# Side-chain changes in a minibinder against an Anopheles globin

The surface that the binder covers is a largely helical patch on a globin domain-containing protein from Anopheles. It spans a helical stretch near the start of the target chain, part of a later helix and the edge of a loop. The binder is a helical minibinder of 67 residues.

Target sequence: MADSTGLSAAEKISLFSAWGLIRKDLDVHGRNMLLLLFQKYPHYTDYFDFTDDTKADSLVDNKSLFAQSIHIVKALGSLIEYGLKDTRLFHETLKRIARWHEQRNVYGCDVLIIGEVMLTYLTQTLGRQTPAMLGDAFQKLFQTISYRFPAGPAE

Starting binder: SSASNLTPDEIARFQPAVERAASEEPPSEEQLRIIARYFRGLGNDQGLDLVRELFGISPEELADLLR

Backbone model:
């Protein structure tokens, strides 16, 4: 049975398994997730300010990108590792994440796209260690997150 | 750690054990043991805490599962 996070016990366990496998190198994985997002959906580079790191030769070496990627994976990690064990904390944490994105033109559809890209990255990275329910778990998690964001422009 | 102490068989047994434990009332010790040892083998303390919360097991019961 799913709770107010949208996930069943089995899906939560799958998420904790996958997150535990990547947690030691979240800085690398966060950067690579954003790079994959830009590869698949190049217009998302417009959402990030890379110009603050004037010494970077490429996006791979860009410290502003790196700092922003850390924010993303830490926010997601909070929802997974703390929020999925405590649904009241989950929803309070999610409200804070959504409020941080106010006035940044991030909509529910953008959340779903980021979730799809992160899932693709995790599946490629974990290979045969990918939990069988990770896909369902990620889709449901990001659907729940997306409901806290505006559905589109002029919402 | 990123270097897993898990065999391929232990990895393969994880997901079926999760599905069975989630559908049983109460979950069998065998399924809980497989799940707990999987998280311990990964060094995933957060996963062990999740197992305790989801299945209502005590710290003593978790210790017994991990023996």
């Amino acid at each position: 049975m799913a709770d107010s996070t949208g996930l069943s016990a089995a899906e939560k366990i799958s998420l904790f398994s996958a997150w535990g496998l990547i947690r030691k190198d979240l800085d690398v994985h966060g950067r690579n997730m954003l790079l994959l997002l830009f590869q698949k959906y190049p217009h998302y580079t417009d959402y990030f300010d890379f110009t603050d790191d004037t010494k970077a030769d490429s996006l791979v070496d860009n410290k502003s990108l790196f700092a922003q990627s850390i924010h993303i994976v830490k926010a997601l990690g909070s929802l997974i590792e703390y929020g999925l064990k405590d649904t009241r904390l989950f929803h309070e944490t999610l409200k804070r994440i959504a409020r941080w994105h106010e006035q940044r033109n991030v909509y529910g559809c953008d959340v779903l796209i980021i979730g799809e890209v992160m899932l693709t990255y995790l599946t490629q990275t974990l290979g045969r260690q990918t939990p069988a329910m990770l896909g369902d778990a990620f889709q449901k998690l990001f659907q729940t997150i997306s409901y806290r964001f505006p559905a589109g422009p002029a919402e | 750690s990123s270097a897993s102490n898990l065999t391929p068989d232990e990895i393969a047994r994880f997901q079926p054990a999760v599905e069975r434990a989630a559908s049983e009332e109460p979950p069998s010790e065998e399924q809980l043991r497989i799940i707990a040892r999987y998280f311990r083998g990964l060094g995933n303390d957060q996963g062990l805490d999740l197992v305790r919360e989801l299945f209502g097991i005590s710290p003593e019961e978790l210790a017994d599962l991990l023996r």

All complexes described here are computed models, and every binding outcome is a prediction drawn from them, not a measurement. Each candidate makes one change to the incumbent, the best design so far, and is compared with it. Changes are always in the binder.

## 1. Candidate D49R

D49, in the binder's third helix, forms a salt bridge with target K85. The model says that D49R greatly weakens the interface, so the starting design remains the incumbent. The variant cannot be placed reliably on the target. Arginine reverses the charge facing K85, probably turning attraction into repulsion.

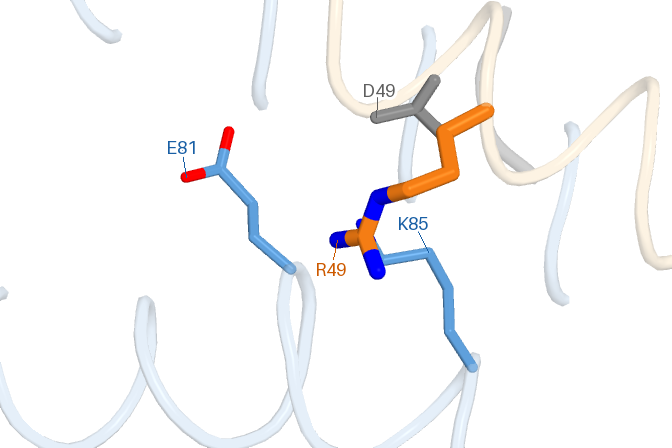
D49R, overlaid on the earlier design's pose, near target E81 and K85, with the old side chain gray, the new one orange and target residues blue. In every panel, a dashed line is a polar contact in that particular model; the text counts only contacts that most of the models share.

## 2. Candidate Q46N

Q46, also in the third helix, rests against target F16 and E81 and hydrogen-bonds to K85. Q46N is predicted to have little effect on binding and is not kept. The shorter amide still meets F16 and now hydrogen-bonds to E81, which suggests that the particular polar partner matters little.

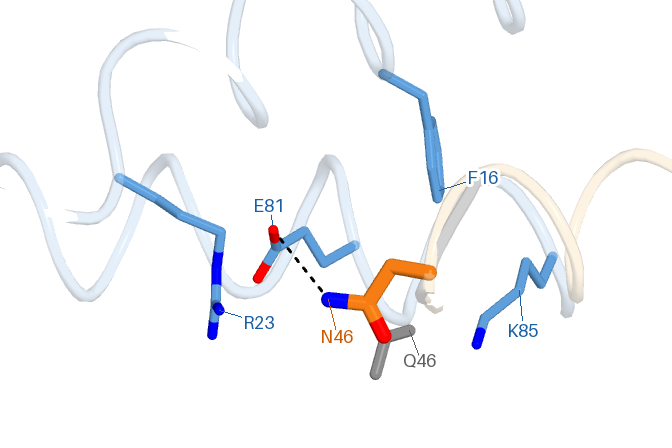
Q46N with target F16, R23, E81 and K85.

## 3. Candidate L54V

Further along the third helix, L54 lies against target A9 and I13. Judged against the incumbent, L54V confers improved predicted binding, and it is carried forward.

Valine keeps those contacts and adds K12. Elsewhere, binder N44 settles against target F16, L50 reaches L84 and E53 reaches K85, while binder Q15, Y38 and L42 lose their respective contacts with A132, S17 and L21. The smaller hydrophobic side chain may let the helix seat more closely.

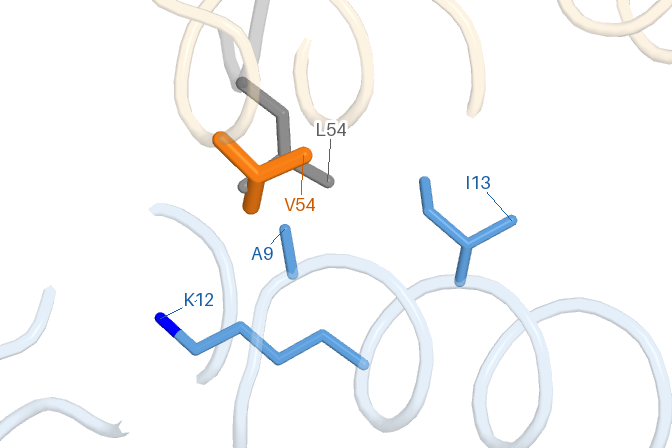
L54V with target A9, K12 and I13.

## 4. Candidate Q15F

In the incumbent, Q15 of the first helix touches P131 in a target loop. After Q15F, the binder is expected to show a loss in affinity, and the change is dropped. The ring keeps P131 and adds target S14 and S17, and binder Q46 comes against K85, but the salt bridge from D49 to K85 disappears. A bulky ring beside small polar residues may shift the binder unfavorably.

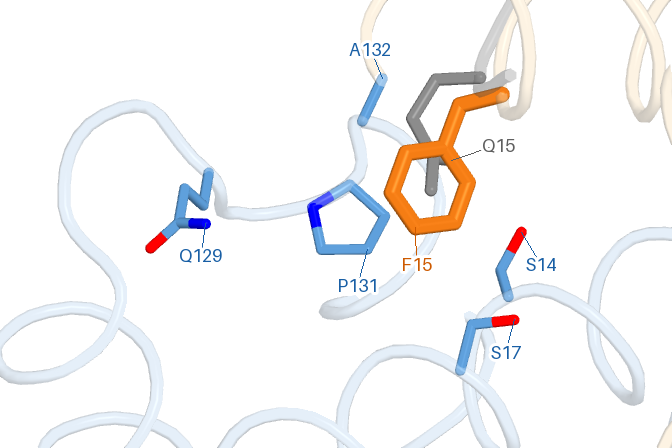
Q15F with target S14, S17, Q129, P131 and A132.

## 5. Candidate F55R

F55, in the third helix, covers target A9 and I13. For the F55R variant, predicted affinity falls sharply, and phenylalanine stays. No dependable binding arrangement emerges. The likely cause is the cost of placing a charged group against nonpolar side chains that offer it no partner.

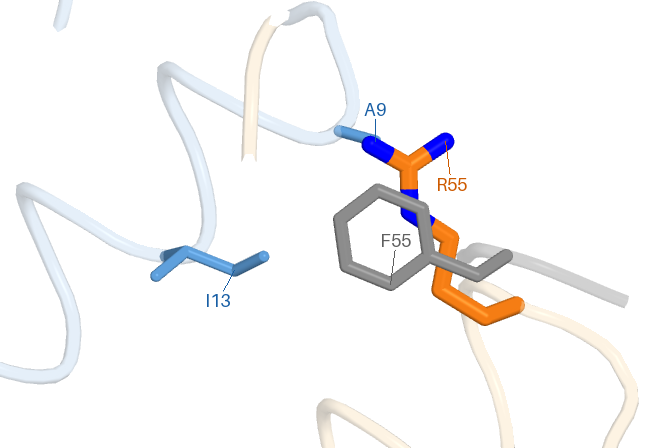
F55R with target A9 and I13.

## 6. Candidate Q46G

Q46 now lies against target F16 and Y82, with a hydrogen bond to the latter. The model suggests that Q46G leaves affinity lower than before, so it is set aside. Glycine only grazes F16 and K85. Binder L50 gains target K12, but F39 and N44 lose F16, and E19 loses M133. Removing the side chain probably uncovers F16, and glycine may also loosen the helix.

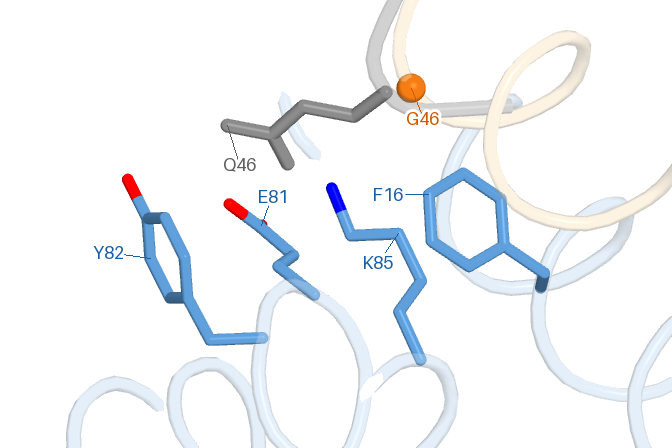
Q46G with target F16, E81, Y82 and K85.

## 7. Candidate N44D

N44 sits in the loop between the binder's second and third helices and touches target F16. The model says that N44D strengthens the interface, and this candidate, carrying L54V as well, becomes the incumbent.

Aspartate keeps the F16 contact. Binder Q46 regains its hydrogen bond to K85, and A22 replaces E19 against target M133. The new negative charge may suit a neighborhood that includes target R23, but no salt bridge to it appears, and the residue's own contacts do not explain the gain.

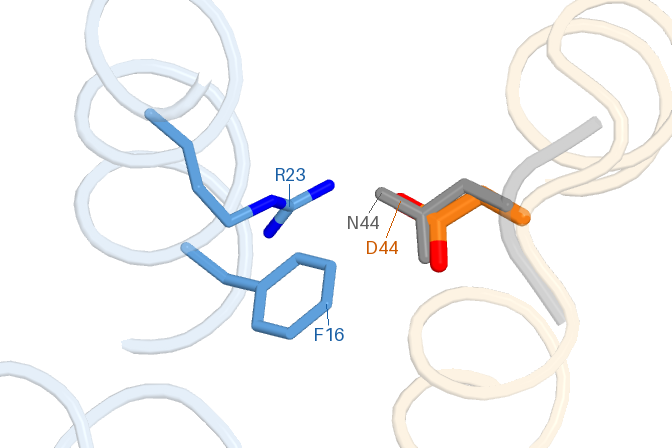
N44D with target F16 and R23.

## 8. Candidate Q15F

Q15 still touches target P131, and the same change is now made with D44 present. Q15F is predicted to weaken binding severely and is again discarded. The ring meets S17 and P131, while binder Q46 loses its hydrogen bond to K85. In both backgrounds a distant contact with K85 is disturbed, which suggests that the ring displaces the binder as a whole.

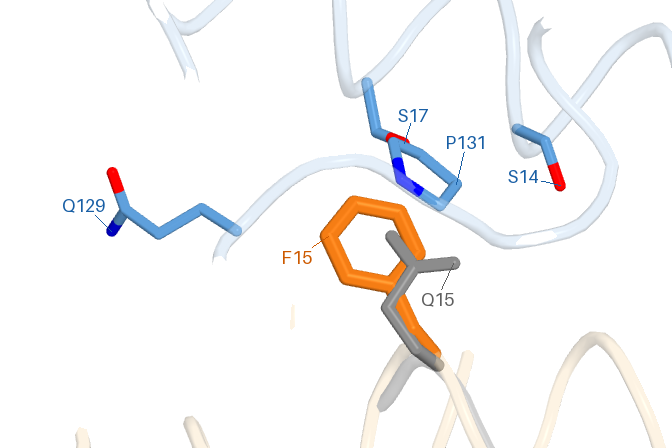
Q15F with target S14, S17, Q129 and P131.

## 9. Candidate Q46L

In the current incumbent, Q46 contacts target F16 and hydrogen-bonds to K85. Judged against that design, Q46L confers essentially no change in predicted binding, and glutamine is retained. Leucine lies against F16 and Y82. Nonpolar contact with these aromatic residues appears to make up for the missing hydrogen bond.

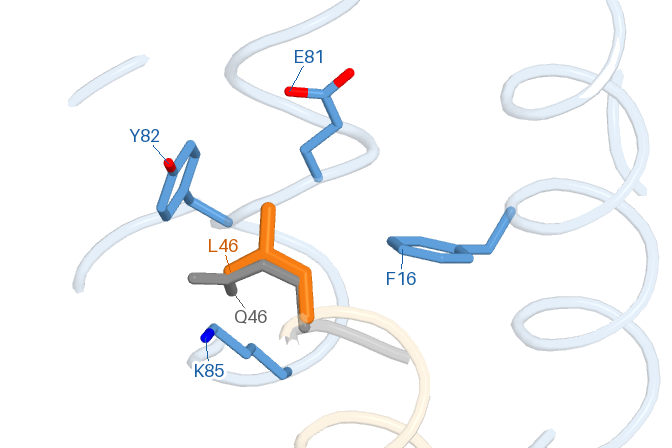
Q46L with target F16, E81, Y82 and K85.

## 10. Candidate D49E

D49 holds its salt bridge with target K85. After D49E, the binder is expected to show roughly the same affinity as the incumbent, which stays in place. Glutamate touches K85 without forming the bridge. Taken with D49R, this suggests that the sign of the charge matters more than the exact geometry of the pair.

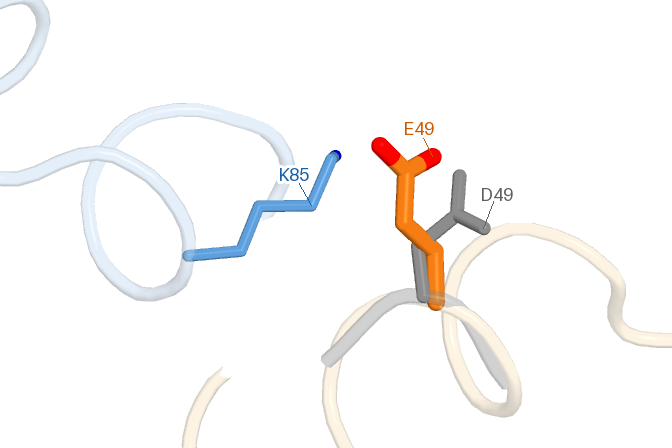
D49E with target K85.

## 11. Candidate F14H

F14, in the binder's first helix, lies across target I13 and S17. For the F14H variant, computed affinity falls steeply, and the change is not adopted. The model finds no convincing placement for the binder. Histidine is a smaller and more polar ring, and is probably a poor cover for the hydrophobic I13.

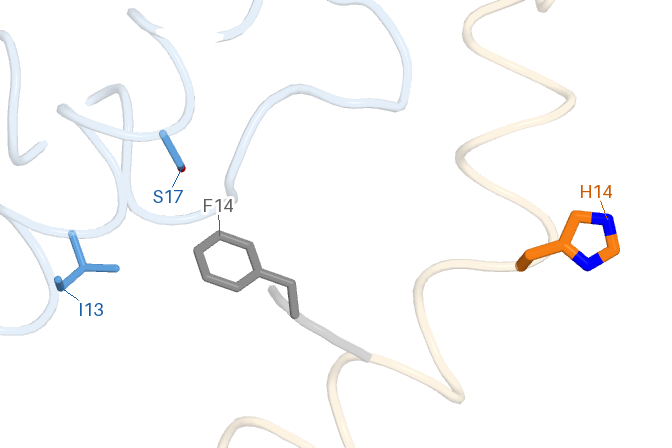
F14H, overlaid on the earlier design's pose, with target I13 and S17.

## 12. Candidate A22E

A22, later in the first helix, touches target M133. The model suggests that A22E leaves affinity far lower than before, so alanine remains. The position of this variant on the target is uncertain. Glutamate brings both bulk and charge to a small nonpolar contact, and either could be responsible.

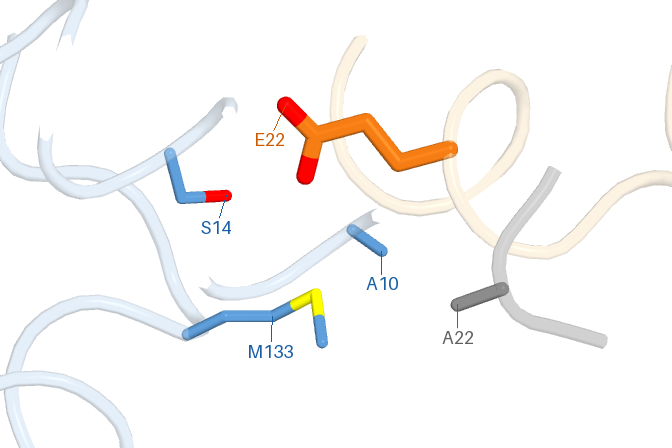
A22E, overlaid on the earlier design's pose, with target A10, S14 and M133.

## 13. Candidate Q46I

Q46, with its contact to target F16 and hydrogen bond to K85, is here exchanged for isoleucine. The model says that Q46I leaves the interface about as strong as before, and the incumbent stands. Like leucine, isoleucine meets F16 and Y82. Since amides and aliphatic residues both serve while glycine does worse, the position seems chiefly to need a side chain that reaches F16.

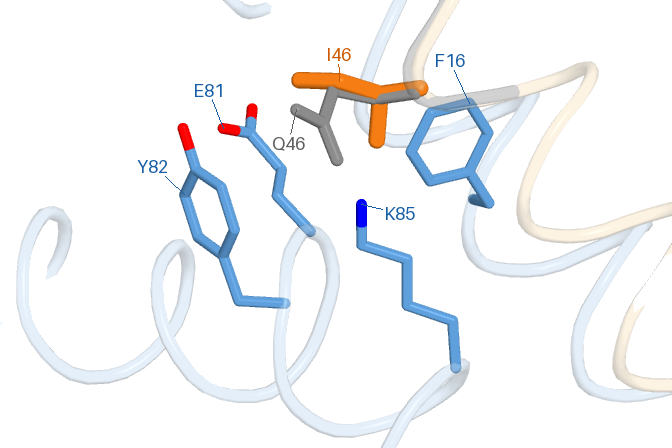
Q46I with target F16, E81, Y82 and K85.

## 14. Candidate V54Y

V54 sits against target A9, K12 and I13. V54Y is predicted to weaken binding greatly, and valine is kept. The modeled complex is too uncertain for its contacts to be read. The order of preference, valine over leucine and tyrosine far behind valine, points to a tight space in which a large ring would push the helices apart.

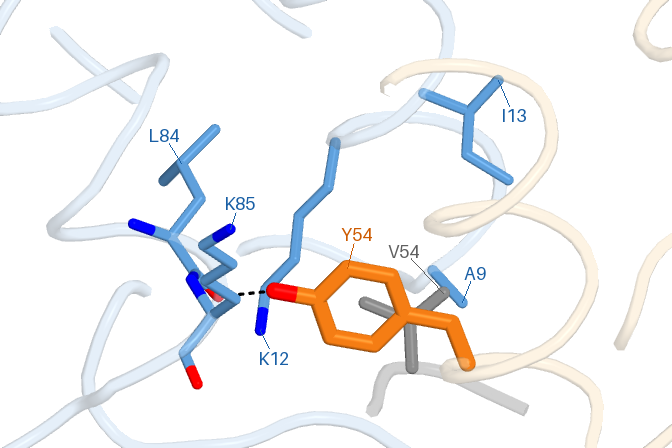
V54Y with target A9, K12, I13, L84 and K85.

## 15. Candidate V18H

V18, in the first helix, contacts target A10 and I13. Judged against the incumbent, V18H confers much diminished binding in the model and is rejected. It yields no trustworthy bound structure. Histidine is probably too large, too polar or both for this close hydrophobic contact.

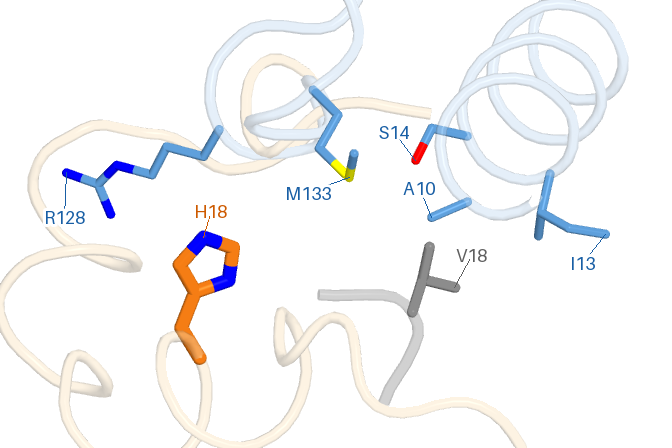
V18H, overlaid on the earlier design's pose, with target A10, I13, S14, R128 and M133.

## 16. Candidate F55Y

F55 rests on target A9 and I13, and tyrosine adds only a hydroxyl to its ring. After F55Y, the binder is expected to show a loss in affinity, so the incumbent is unchanged.

Tyrosine keeps A9 but loses I13. Binder F14 leaves I13 and S17, and V18 leaves A10, while binder P8 and I11 reach target Q129 and I11 also meets L21. The hydroxyl seems to shift the binder away from I13. As with arginine, added polarity appears unwelcome here, though the predicted cost is smaller.

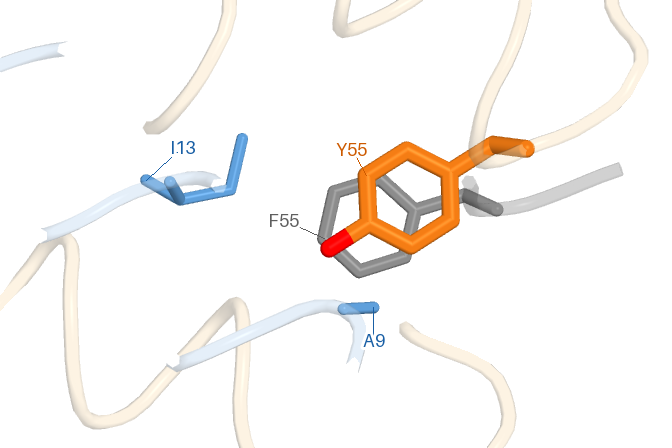
F55Y with target A9 and I13.

## What the target wants from a binder

The best design overall carries L54V and N44D, and is predicted to bind far better than the starting design, with a confidently modeled interface.

Final binder: SSASNLTPDEIARFQPAVERAASEEPPSEEQLRIIARYFRGLGDDQGLDLVREVFGISPEELADLLR

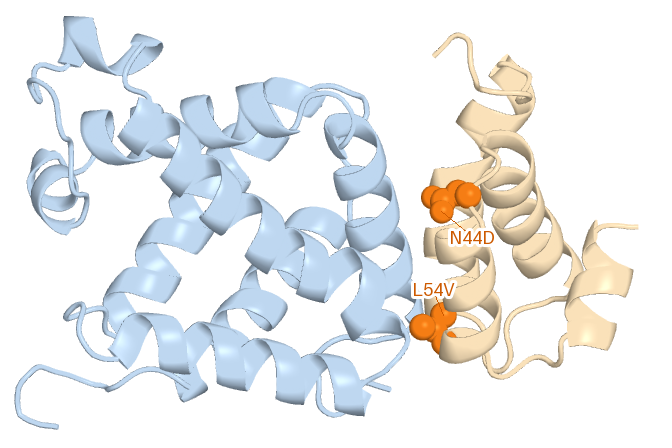
The whole final complex, with the target pale blue, the binder pale orange and the side chains changed from the start shown as orange spheres.

The predictions favor a close hydrophobic fit around target I13, extending to A9, A10 and F16. Binder F14, V18, F39, L50, V54 and F55 provide it, although F39 and L50 are never varied and their roles rest on contacts alone. Phenylalanine is preferred at 14 and 55, and compact valine at 18 and 54. Polar or charged replacements in this cluster, and a large ring at 54, are to be avoided.

Around target F16 and K85 the models allow more latitude. Position 49 accepts either acidic residue opposite K85, but not arginine. Position 46 takes a medium-sized amide or aliphatic side chain against F16, but fares worse with glycine. Aspartate is favored over asparagine at loop position 44, for reasons that remain uncertain.

At the edge formed by target P131 and M133, the predictions favor glutamine over phenylalanine at binder position 15 and alanine over glutamate at 22. A binder for this surface should, on this evidence, cover I13 with well-fitted nonpolar side chains, face K85 with negative charge and avoid added bulk at that edge.